# Side-chain changes at a nanobody interface with an NTF2 family protein

The target is a nuclear transport factor 2 (NTF2) family protein from *Aurantimonas* sp. CSK15Z-1.

Target sequence: MSDIEFAVRRFVEAFNASDWSGLAGLLAEDVAYDPAGGERLIGRQAVHEHLALQARKGRRTLEDLAVFRTEDAPRAALECTLRLDAAPDGARTRRAAALFFDIDDGWISRITAYERPAG

Starting nanobody, numbered sequentially like the target: QVQLQESGGGLVQAGGSLRLSCAASGRTISTYTMGWFRQAPGKEREFVAAVFPRSGSPYNADSVKGRFTISRDNAKNTVSLQMNSLKPEDTAVYYCAALDPSGGHLFGWDYWGQGTQVTVSS

Here is the predicted structure of the unmutated complex.
């Protein structure tokens, strides 16, 4: 088993549980997060606050996971489906998504997120 | 703090089965990722299997896929490893381990048991 793939699955588990404190605990203090929309966020607290704020708009779940890694570098890509169950009416949408992870000294140091636009 | 105690190790012939159990105390493990590692003499400790707390999804090392099954019982505060089709190369001390839900180093596990010996004879 690749430690990198397990690391990505730890991230997904926390994300799908809406466990923003646990998720932030996987990140480097100076993590760089490029969300699918908006500007880069720096630091665990900024990422935590961003994800918590997005969760108020509805529950987000990553599904249909495919994890890709390189042999030569501590990087991984996650191809998935992002499901949103929108509050308050529960309207459900699904979009293709990808997240790219850089890992440095056992911490996630960079996340870049992409989503396919709604049709 | 979580304390972990393994049981169920022993001597078994190749092709046989064993079921390891890990009892946790101090805290409920309902939010912890639980796992099993093993270490043969003169070798590095290696990952065997993990089970995530909320999804319940198992994650197995390639060397044991199809032969070993990890499961958890949150009501009994235990995790188990069913080991089938055992081979001499599965001989090792098996350790239960837990990941604190607060996060931490991606490849570090926070709590460890004392280990239980599994010996597979040909």
């Amino acid at each position: 088993m690749s430690d990198i793939e397990f690391a990505v699955r730890r991230f997904v588990e926390a994300f799908n549980a809406s466990d923003w404190s646990g998720l932030a605990g996987l990140l480097a203090e100076d993590v760089a997060y490029d969300p699918a929309g908006g500007e880069r966020l720096i630091g665990r607290q900024a990422v935590h606050e961003h994800l918590a704020l997005q969760a108020r708009k509805g529950r987000r779940t990553l599904e249909d996971l495919a994890v890709f890694r390189t042999e030569d570098a501590p990087r991984a890509a996650l191809e998935c489906t992002l499901r949103l169950d929108a509050a308050p009416d529960g309207a459900r949408t699904r979009r293709a998504a990808a997240l790219f992870f850089d890992i440095d000294d056992g911490w996630i140091s960079r996340i870049t997120a992409y989503e396919r636009p709604a049709g | 703090q979580v304390q972990l105690q393994e049981s169920g190790g022993g001597l078994v012939q190749a092709g046989g089965s064993l079921r390891l159990s890990c009892a946790a105390s101090g805290r409920t493990i309902s939010t912890y990722t639980m796992g099993w590692f093993r270490q043969a003499p003169g070798k590095e400790r290696e990952f065997v299997a993990a089970v995530f707390p909320r999804s319940g999804s198992p994650y197995n090392a390639d060397s044991v896929k199809g032969r070993f099954t990890i499961s958890r019982d949150n009501a009994k505060n235990t995790v188990s490893l069913q080991m089938n089709s055992l081979k001499p190369e599965d001989t090792a001390v098996y350790y239960c381990a837990a990941l604190d839900p607060s996060g931490g180093h991606l490849f570090g596990w926070d709590y460890w048991g004392q280990g239980t010996q599994v010996t597979v004879s040909s």

Nothing here was measured: all structures and effects on binding are a model's predictions.

## CDR2 and CDR3 at the target's first helix and nearby strands

Trial 1 makes Phe52→Gln/Phe107→Met in the starting binder, the initial parent, and predicted affinity decreases sharply. In the parent, CDR2's Phe52 lies against target Phe6, Arg9, Arg10 and Glu13, while CDR3's Phe107 meets target Asp3, Ala7, Ile103 and Gly106. Without both rings the binder has no reliable placement, but neither change can be blamed alone.

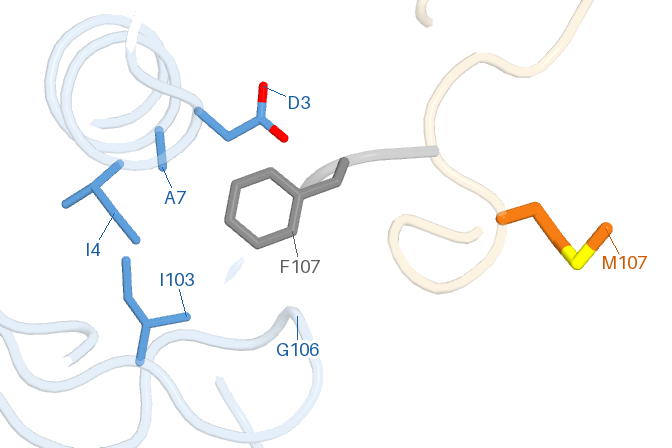
Phe107→Met overlaid on the parent's pose near target Asp3, Ala7, Ile103 and Gly106, with the old side chain gray, the new one orange and target residues blue. Throughout, dashed lines are the polar contacts of just the one model drawn; only those that persist from model to model count as bonds in the text.

Trial 2 isolates Phe52→Gln, which scores far below the parent. Again the model cannot place the binder with confidence. A flexible amide is probably a poor substitute for a ring that covers target Phe6 and the nonpolar stems of its charged neighbors.

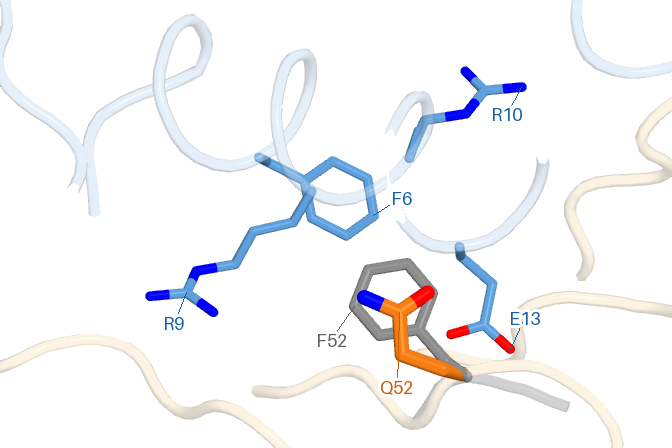
Phe52→Gln overlaid on the parent's pose beside target Phe6, Arg9, Arg10 and Glu13.

In trial 3, Phe52→Asp/Tyr59→Trp is computed to be strongly unfavorable. The pair puts a charge at position 52 and enlarges the CDR2 ring that rested on target Glu5, Phe6 and Arg9. No dependable pose emerges, and tryptophan's own effect remains unknown.

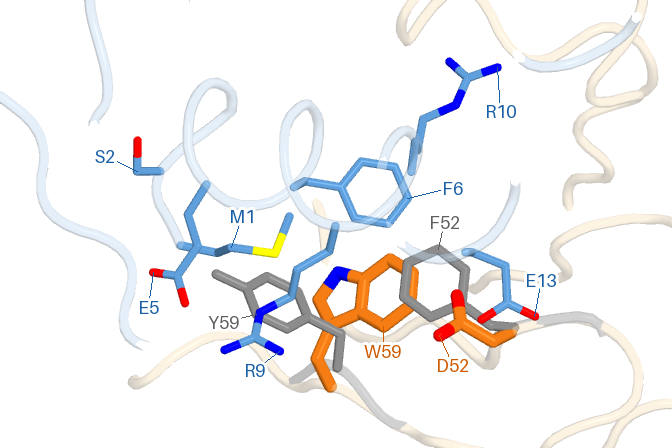
Phe52→Asp/Tyr59→Trp overlaid on the parent's pose near target Glu5, Phe6, Arg9, Arg10 and Glu13.

With His105→Gly in trial 4, predicted affinity increases, and the variant becomes the parent. The CDR3 histidine touched target Gly106 and Trp107 and hydrogen-bonded to the backbone of target Asp105. Glycine keeps only the backbone bond to target Arg10. Binder Gly104 also loses its bond to target Gly25, while binder Phe107 trades target Ile103 for Phe6. A more flexible loop may settle better, though the contacts alone do not explain the gain.

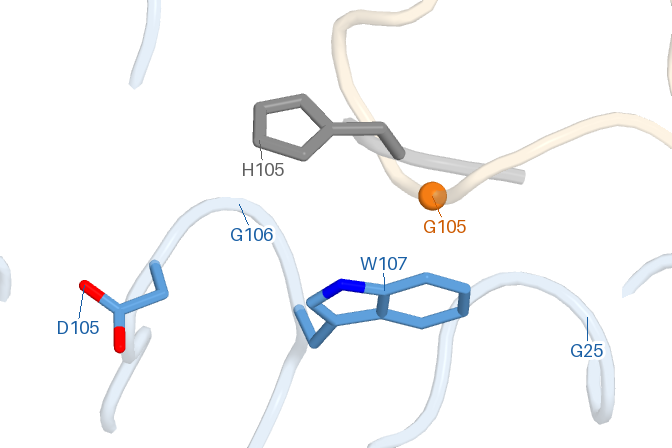
His105→Gly near target Gly25, Asp105, Gly106 and Trp107.

Trial 5, Tyr59→Asn, brings a large decrease in predicted affinity. Tyrosine lay across target Glu5, Phe6 and Arg9 and bonded to the backbone of target Ser2. Asparagine touches only target Met1, and the binder shifts, suggesting that this side chain is too small and polar to replace the ring.

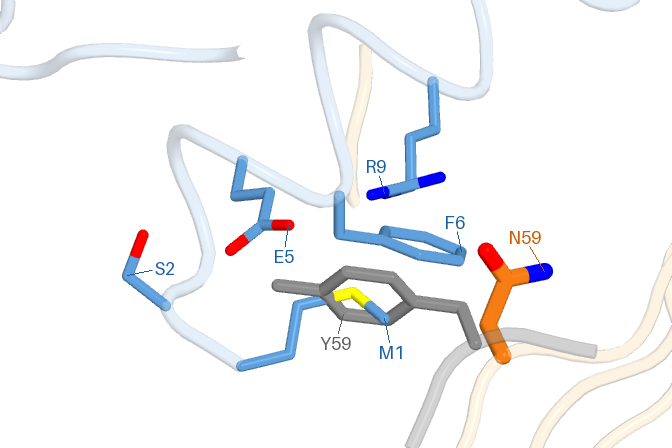
Tyr59→Asn near target Met1, Ser2, Glu5, Phe6 and Arg9.

Phe52→Glu, in trial 6, scores far below the parent and leaves the pose uncertain. Target Arg9 and Arg10 might seem to invite an acid, but the ring's packing is apparently worth more, and target Glu13 could repel the new charge.

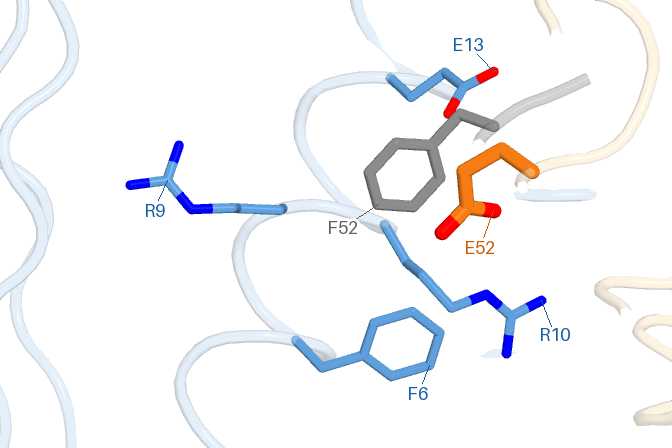
Phe52→Glu beside target Phe6, Arg9, Arg10 and Glu13.

Trial 7 combines Pro53→Ala/Ser57→Asp in CDR2; the pair is computed to be favorable and is carried forward. Pro53 had no lasting contact, whereas Ala53 forms a backbone hydrogen bond to target Glu13, plausibly because alanine has the amide hydrogen that proline lacks. Ser57 grazed target Arg9, and Asp57 has no stable partner. Binder Phe47 gains target Asp3 and Phe6, and binder Arg54 now leans on target Glu13, though binder Ser55 loses its side-chain bond there. The credit cannot be divided between the changes.

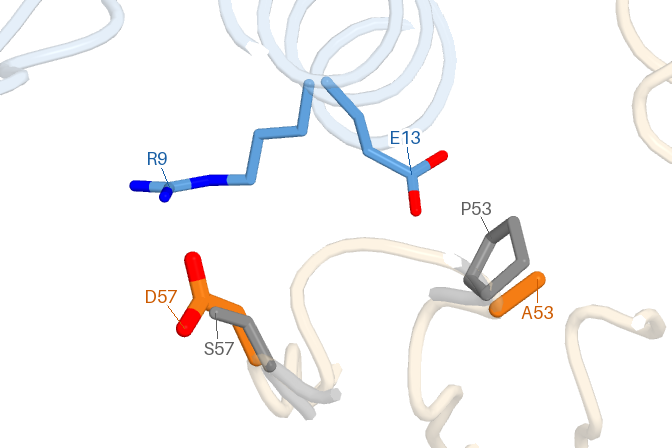
Pro53→Ala/Ser57→Asp near target Arg9 and Glu13.

## Around target Phe6, Arg10 and Gly106

In trial 8, Phe107→Tyr scores below the parent. The ring keeps its contacts with target Ser2, Asp3, Phe6, Ala7 and Gly106, and adds a hydrogen bond to that aspartate's backbone. However, binder Phe47 leaves target Phe6, and binder Ala53 and Arg54 lose contacts with target Glu13, even as binder Ser55 regains its bond. Accommodating the hydroxyl may unsettle the wider interface.

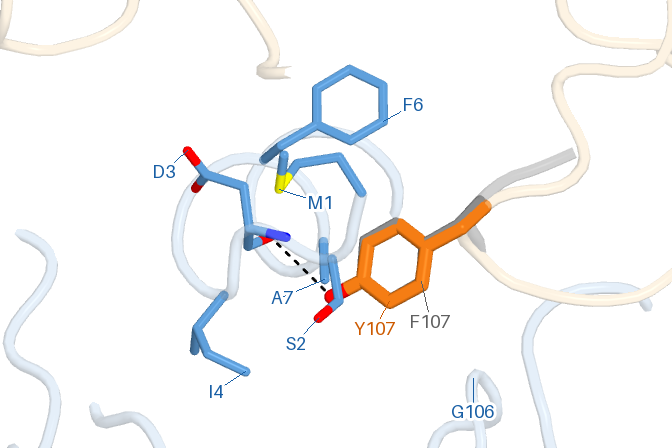
Phe107→Tyr among target Ser2, Asp3, Phe6, Ala7 and Gly106.

Predicted affinity decreases steeply with Leu99→Pro in trial 9. This CDR3 leucine sat against target Phe6 and Arg10, while proline only brushes the arginine. Binder Thr33 and Phe47 also come away from target Phe6, so leucine seems to support a nonpolar cluster around that ring.

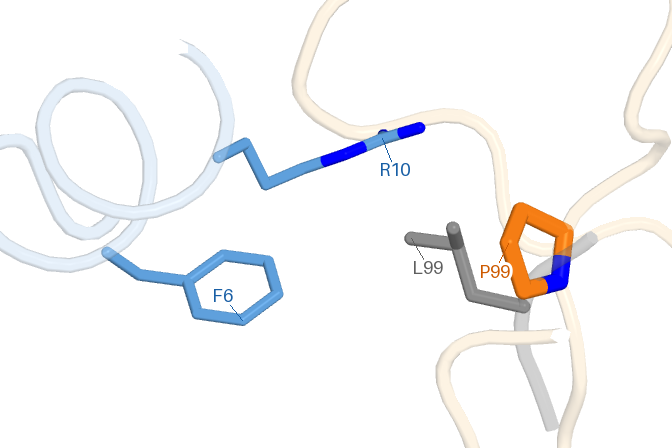
Leu99→Pro beside target Phe6 and Arg10.

Trial 10 applies Phe52→Gln to the current parent, and it is again computed to be very unfavorable. This time there is a pose to inspect: glutamine touches target Phe6 and Glu13 and bonds to the backbone of target Arg9, but no longer packs against either arginine. Binder Arg54 loses a salt bridge to target Glu13, and binder Leu99 leaves target Phe6. The new bond evidently cannot make up for the ring.

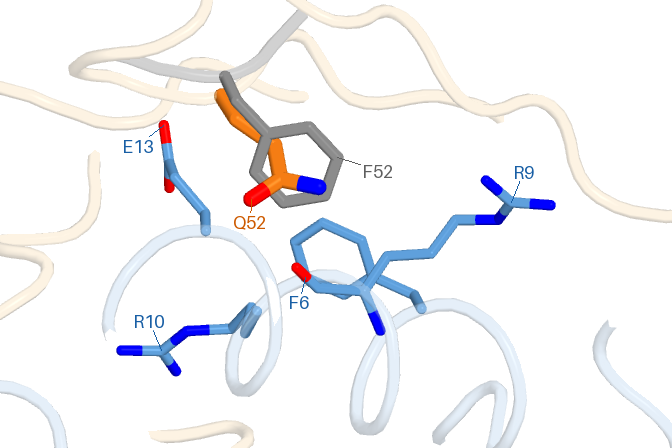
Phe52→Gln beside target Phe6, Arg9, Arg10 and Glu13.

Leu106→Gln scores far below the parent in trial 11. This CDR3 leucine nestled among target Ala7, Leu26, Ile103, Gly106, Trp107 and Ile108, with its backbone bonded to target Arg10 and Gly106. Glutamine retains only a contact with that glycine, and a new bond from binder Ser102 to target Asp19 does not compensate. The largely hydrophobic pocket probably disfavors a polar amide.

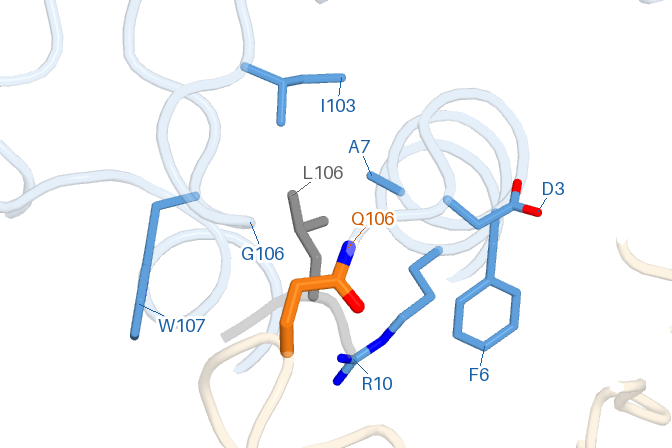
Leu106→Gln near target Ala7, Arg10, Ile103, Gly106 and Trp107.

Trial 12 introduces Pro101→Phe in CDR3, and predicted affinity decreases. Proline's backbone bonded to target Arg10; phenylalanine loses that bond and only skims target Gly22. Binder Ala53 and Arg54 also give up contacts with target Glu13. Proline may hold the loop in a useful shape.

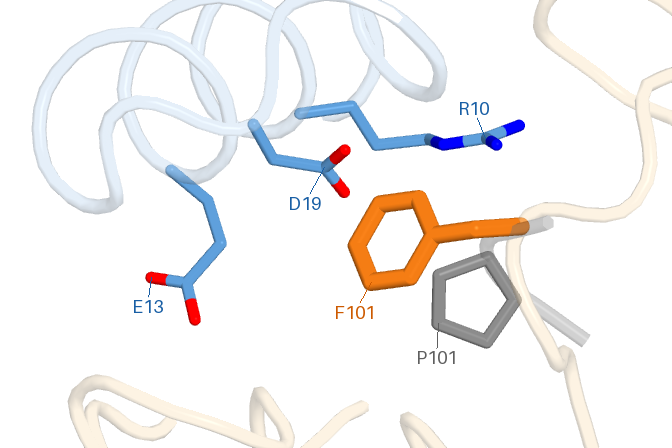
Pro101→Phe near target Arg10, Glu13 and Asp19.

In trial 13, Phe52→Leu/Leu106→Glu is computed to be highly unfavorable. No trustworthy pose remains. Burying a charge in the pocket formed by target Leu26, Ile103 and Ile108 is likely costly, but the pair cannot show whether leucine alone would serve at position 52.

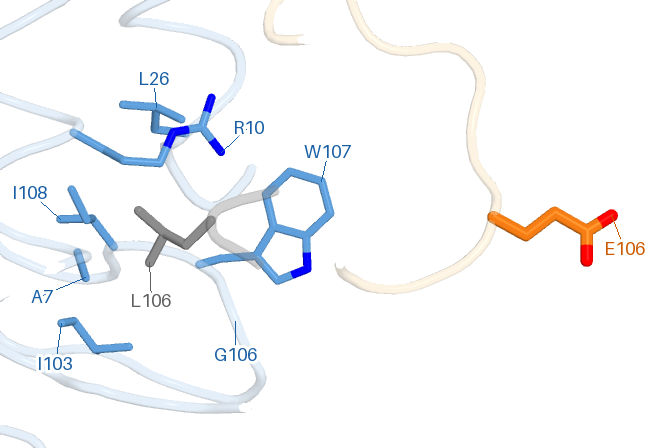
Leu106→Glu overlaid on the parent's pose among target Ala7, Leu26, Ile103, Trp107 and Ile108.

## The CDR3 rim and the target's N-terminal face

Gly108→Arg, in trial 14, scores above the parent and replaces it. Neither residue makes a persistent contact with the target, so the contacts offer no explanation. An effect on CDR3's shape, or distant attraction to the acidic target, is only a possibility.

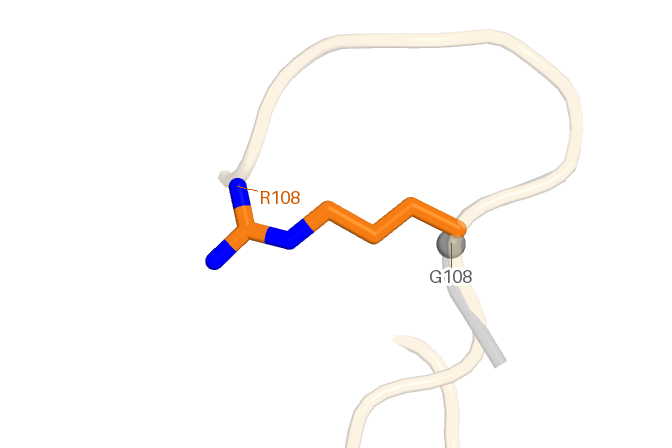
Gly108→Arg, with no target residue close enough to be drawn.

Trial 15 pairs Gly104→Asn/Phe107→Arg, and predicted affinity decreases greatly. Position 104 only grazes target Gly25 and Trp107, before and after. Arg107 touches target Asp105 and Gly106 but abandons target Ser2, Asp3, Phe6 and Ala7, while binder Leu106 loses target Ile108. The missing ring is the likelier cause, although neither change is isolated.

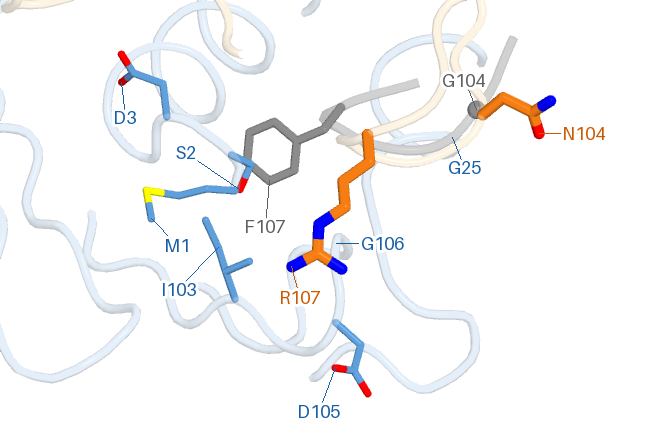
Gly104→Asn/Phe107→Arg near target Ser2, Asp3, Gly25, Asp105 and Gly106.

In trial 16, Leu99→His scores far below the parent. Histidine stays against target Arg10 and adds a hydrogen bond to it, but loses target Phe6, as do binder Thr33 and Phe47. As with proline, the cost seems to lie in uncovering that ring.

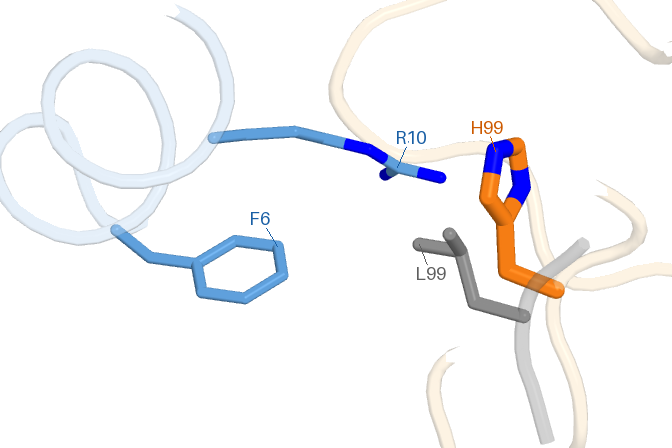
Leu99→His beside target Phe6 and Arg10.

Tyr59→Phe leaves predicted affinity essentially unchanged in trial 17, so the parent stays. The ring still covers target Asp3, Glu5, Phe6 and Arg9. Its hydrogen bond to target Asp3 disappears, along with binder Phe47's contacts to target Asp3 and Phe6. Set beside the asparagine result, this suggests that the ring matters more than the hydroxyl.

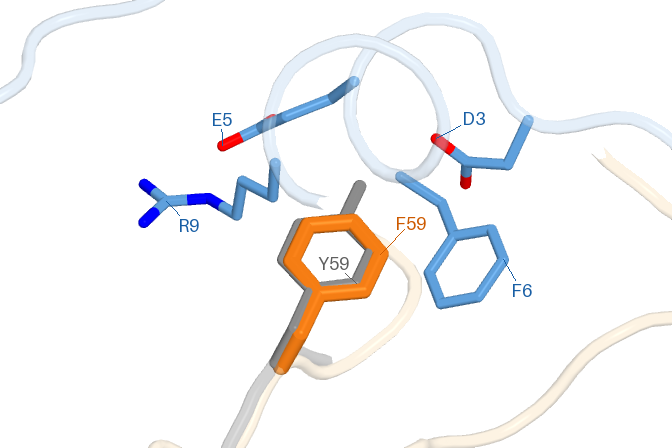
Tyr59→Phe against target Asp3, Glu5, Phe6 and Arg9.

Trial 18 tests Phe52→Asp alone, and it is computed to be strongly unfavorable. Aspartate loses target Phe6, Arg9 and Arg10 and sits against the like charge of target Glu13. Lost packing and repulsion probably both contribute.

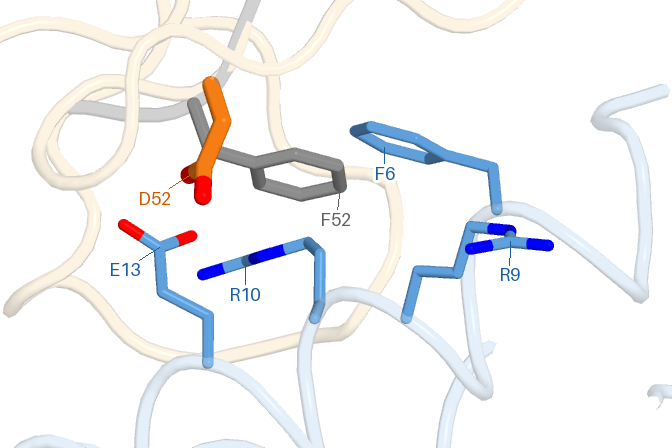
Phe52→Asp beside target Phe6, Arg9, Arg10 and Glu13.

## The interface as a whole

The best design comes from trial 14 and carries Pro53→Ala/Ser57→Asp/His105→Gly/Gly108→Arg. It scores far above the starting nanobody, and its interface is modelled with confidence.

Its sequence: QVQLQESGGGLVQAGGSLRLSCAASGRTISTYTMGWFRQAPGKEREFVAAVFARSGDPYNADSVKGRFTISRDNAKNTVSLQMNSLKPEDTAVYYCAALDPSGGGLFRWDYWGQGTQVTVSS

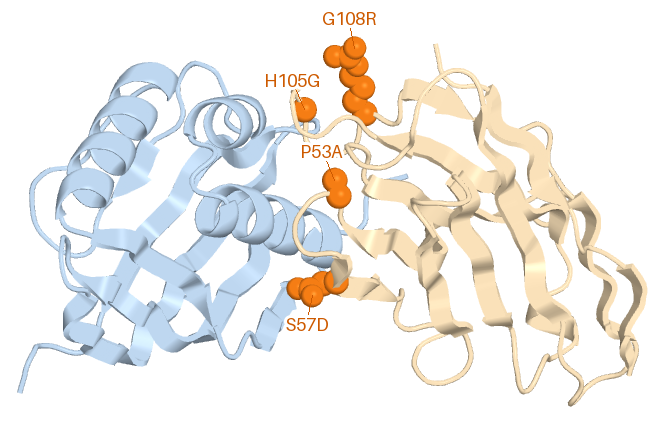
The whole final complex, with the target pale blue, the binder pale orange and side chains that differ from the start as orange spheres.

The predictions favor nonpolar cover for target Phe6, supplied by binder Phe52, Tyr59, Leu99 and Phe107 with help from Thr33, Phe47, Ala50 and Trp109. They favor phenylalanine at 52 and 107, tyrosine or phenylalanine at 59, and leucine at 99. A leucine at binder position 106 fills the neighboring pocket lined by target Leu26, Ile103 and Ile108.

The preferred polar contacts come largely from the binder's backbone: Ala53, Arg54 and Ser55 bond to target Glu13, and Pro101, Gly105 and Leu106 to target Arg10. Binder Arg54 adds a salt bridge to target Asp19. Gains in predicted affinity come from around the hydrophobic core, through glycine at 105, arginine at 108, and Ala53 together with Asp57.

The predictions argue against acids or glutamine at 52, asparagine at 59, proline or histidine at 99, phenylalanine at 101, glutamine at 106 and tyrosine at 107. Above all, they disfavor trading nonpolar packing for a new hydrogen bond.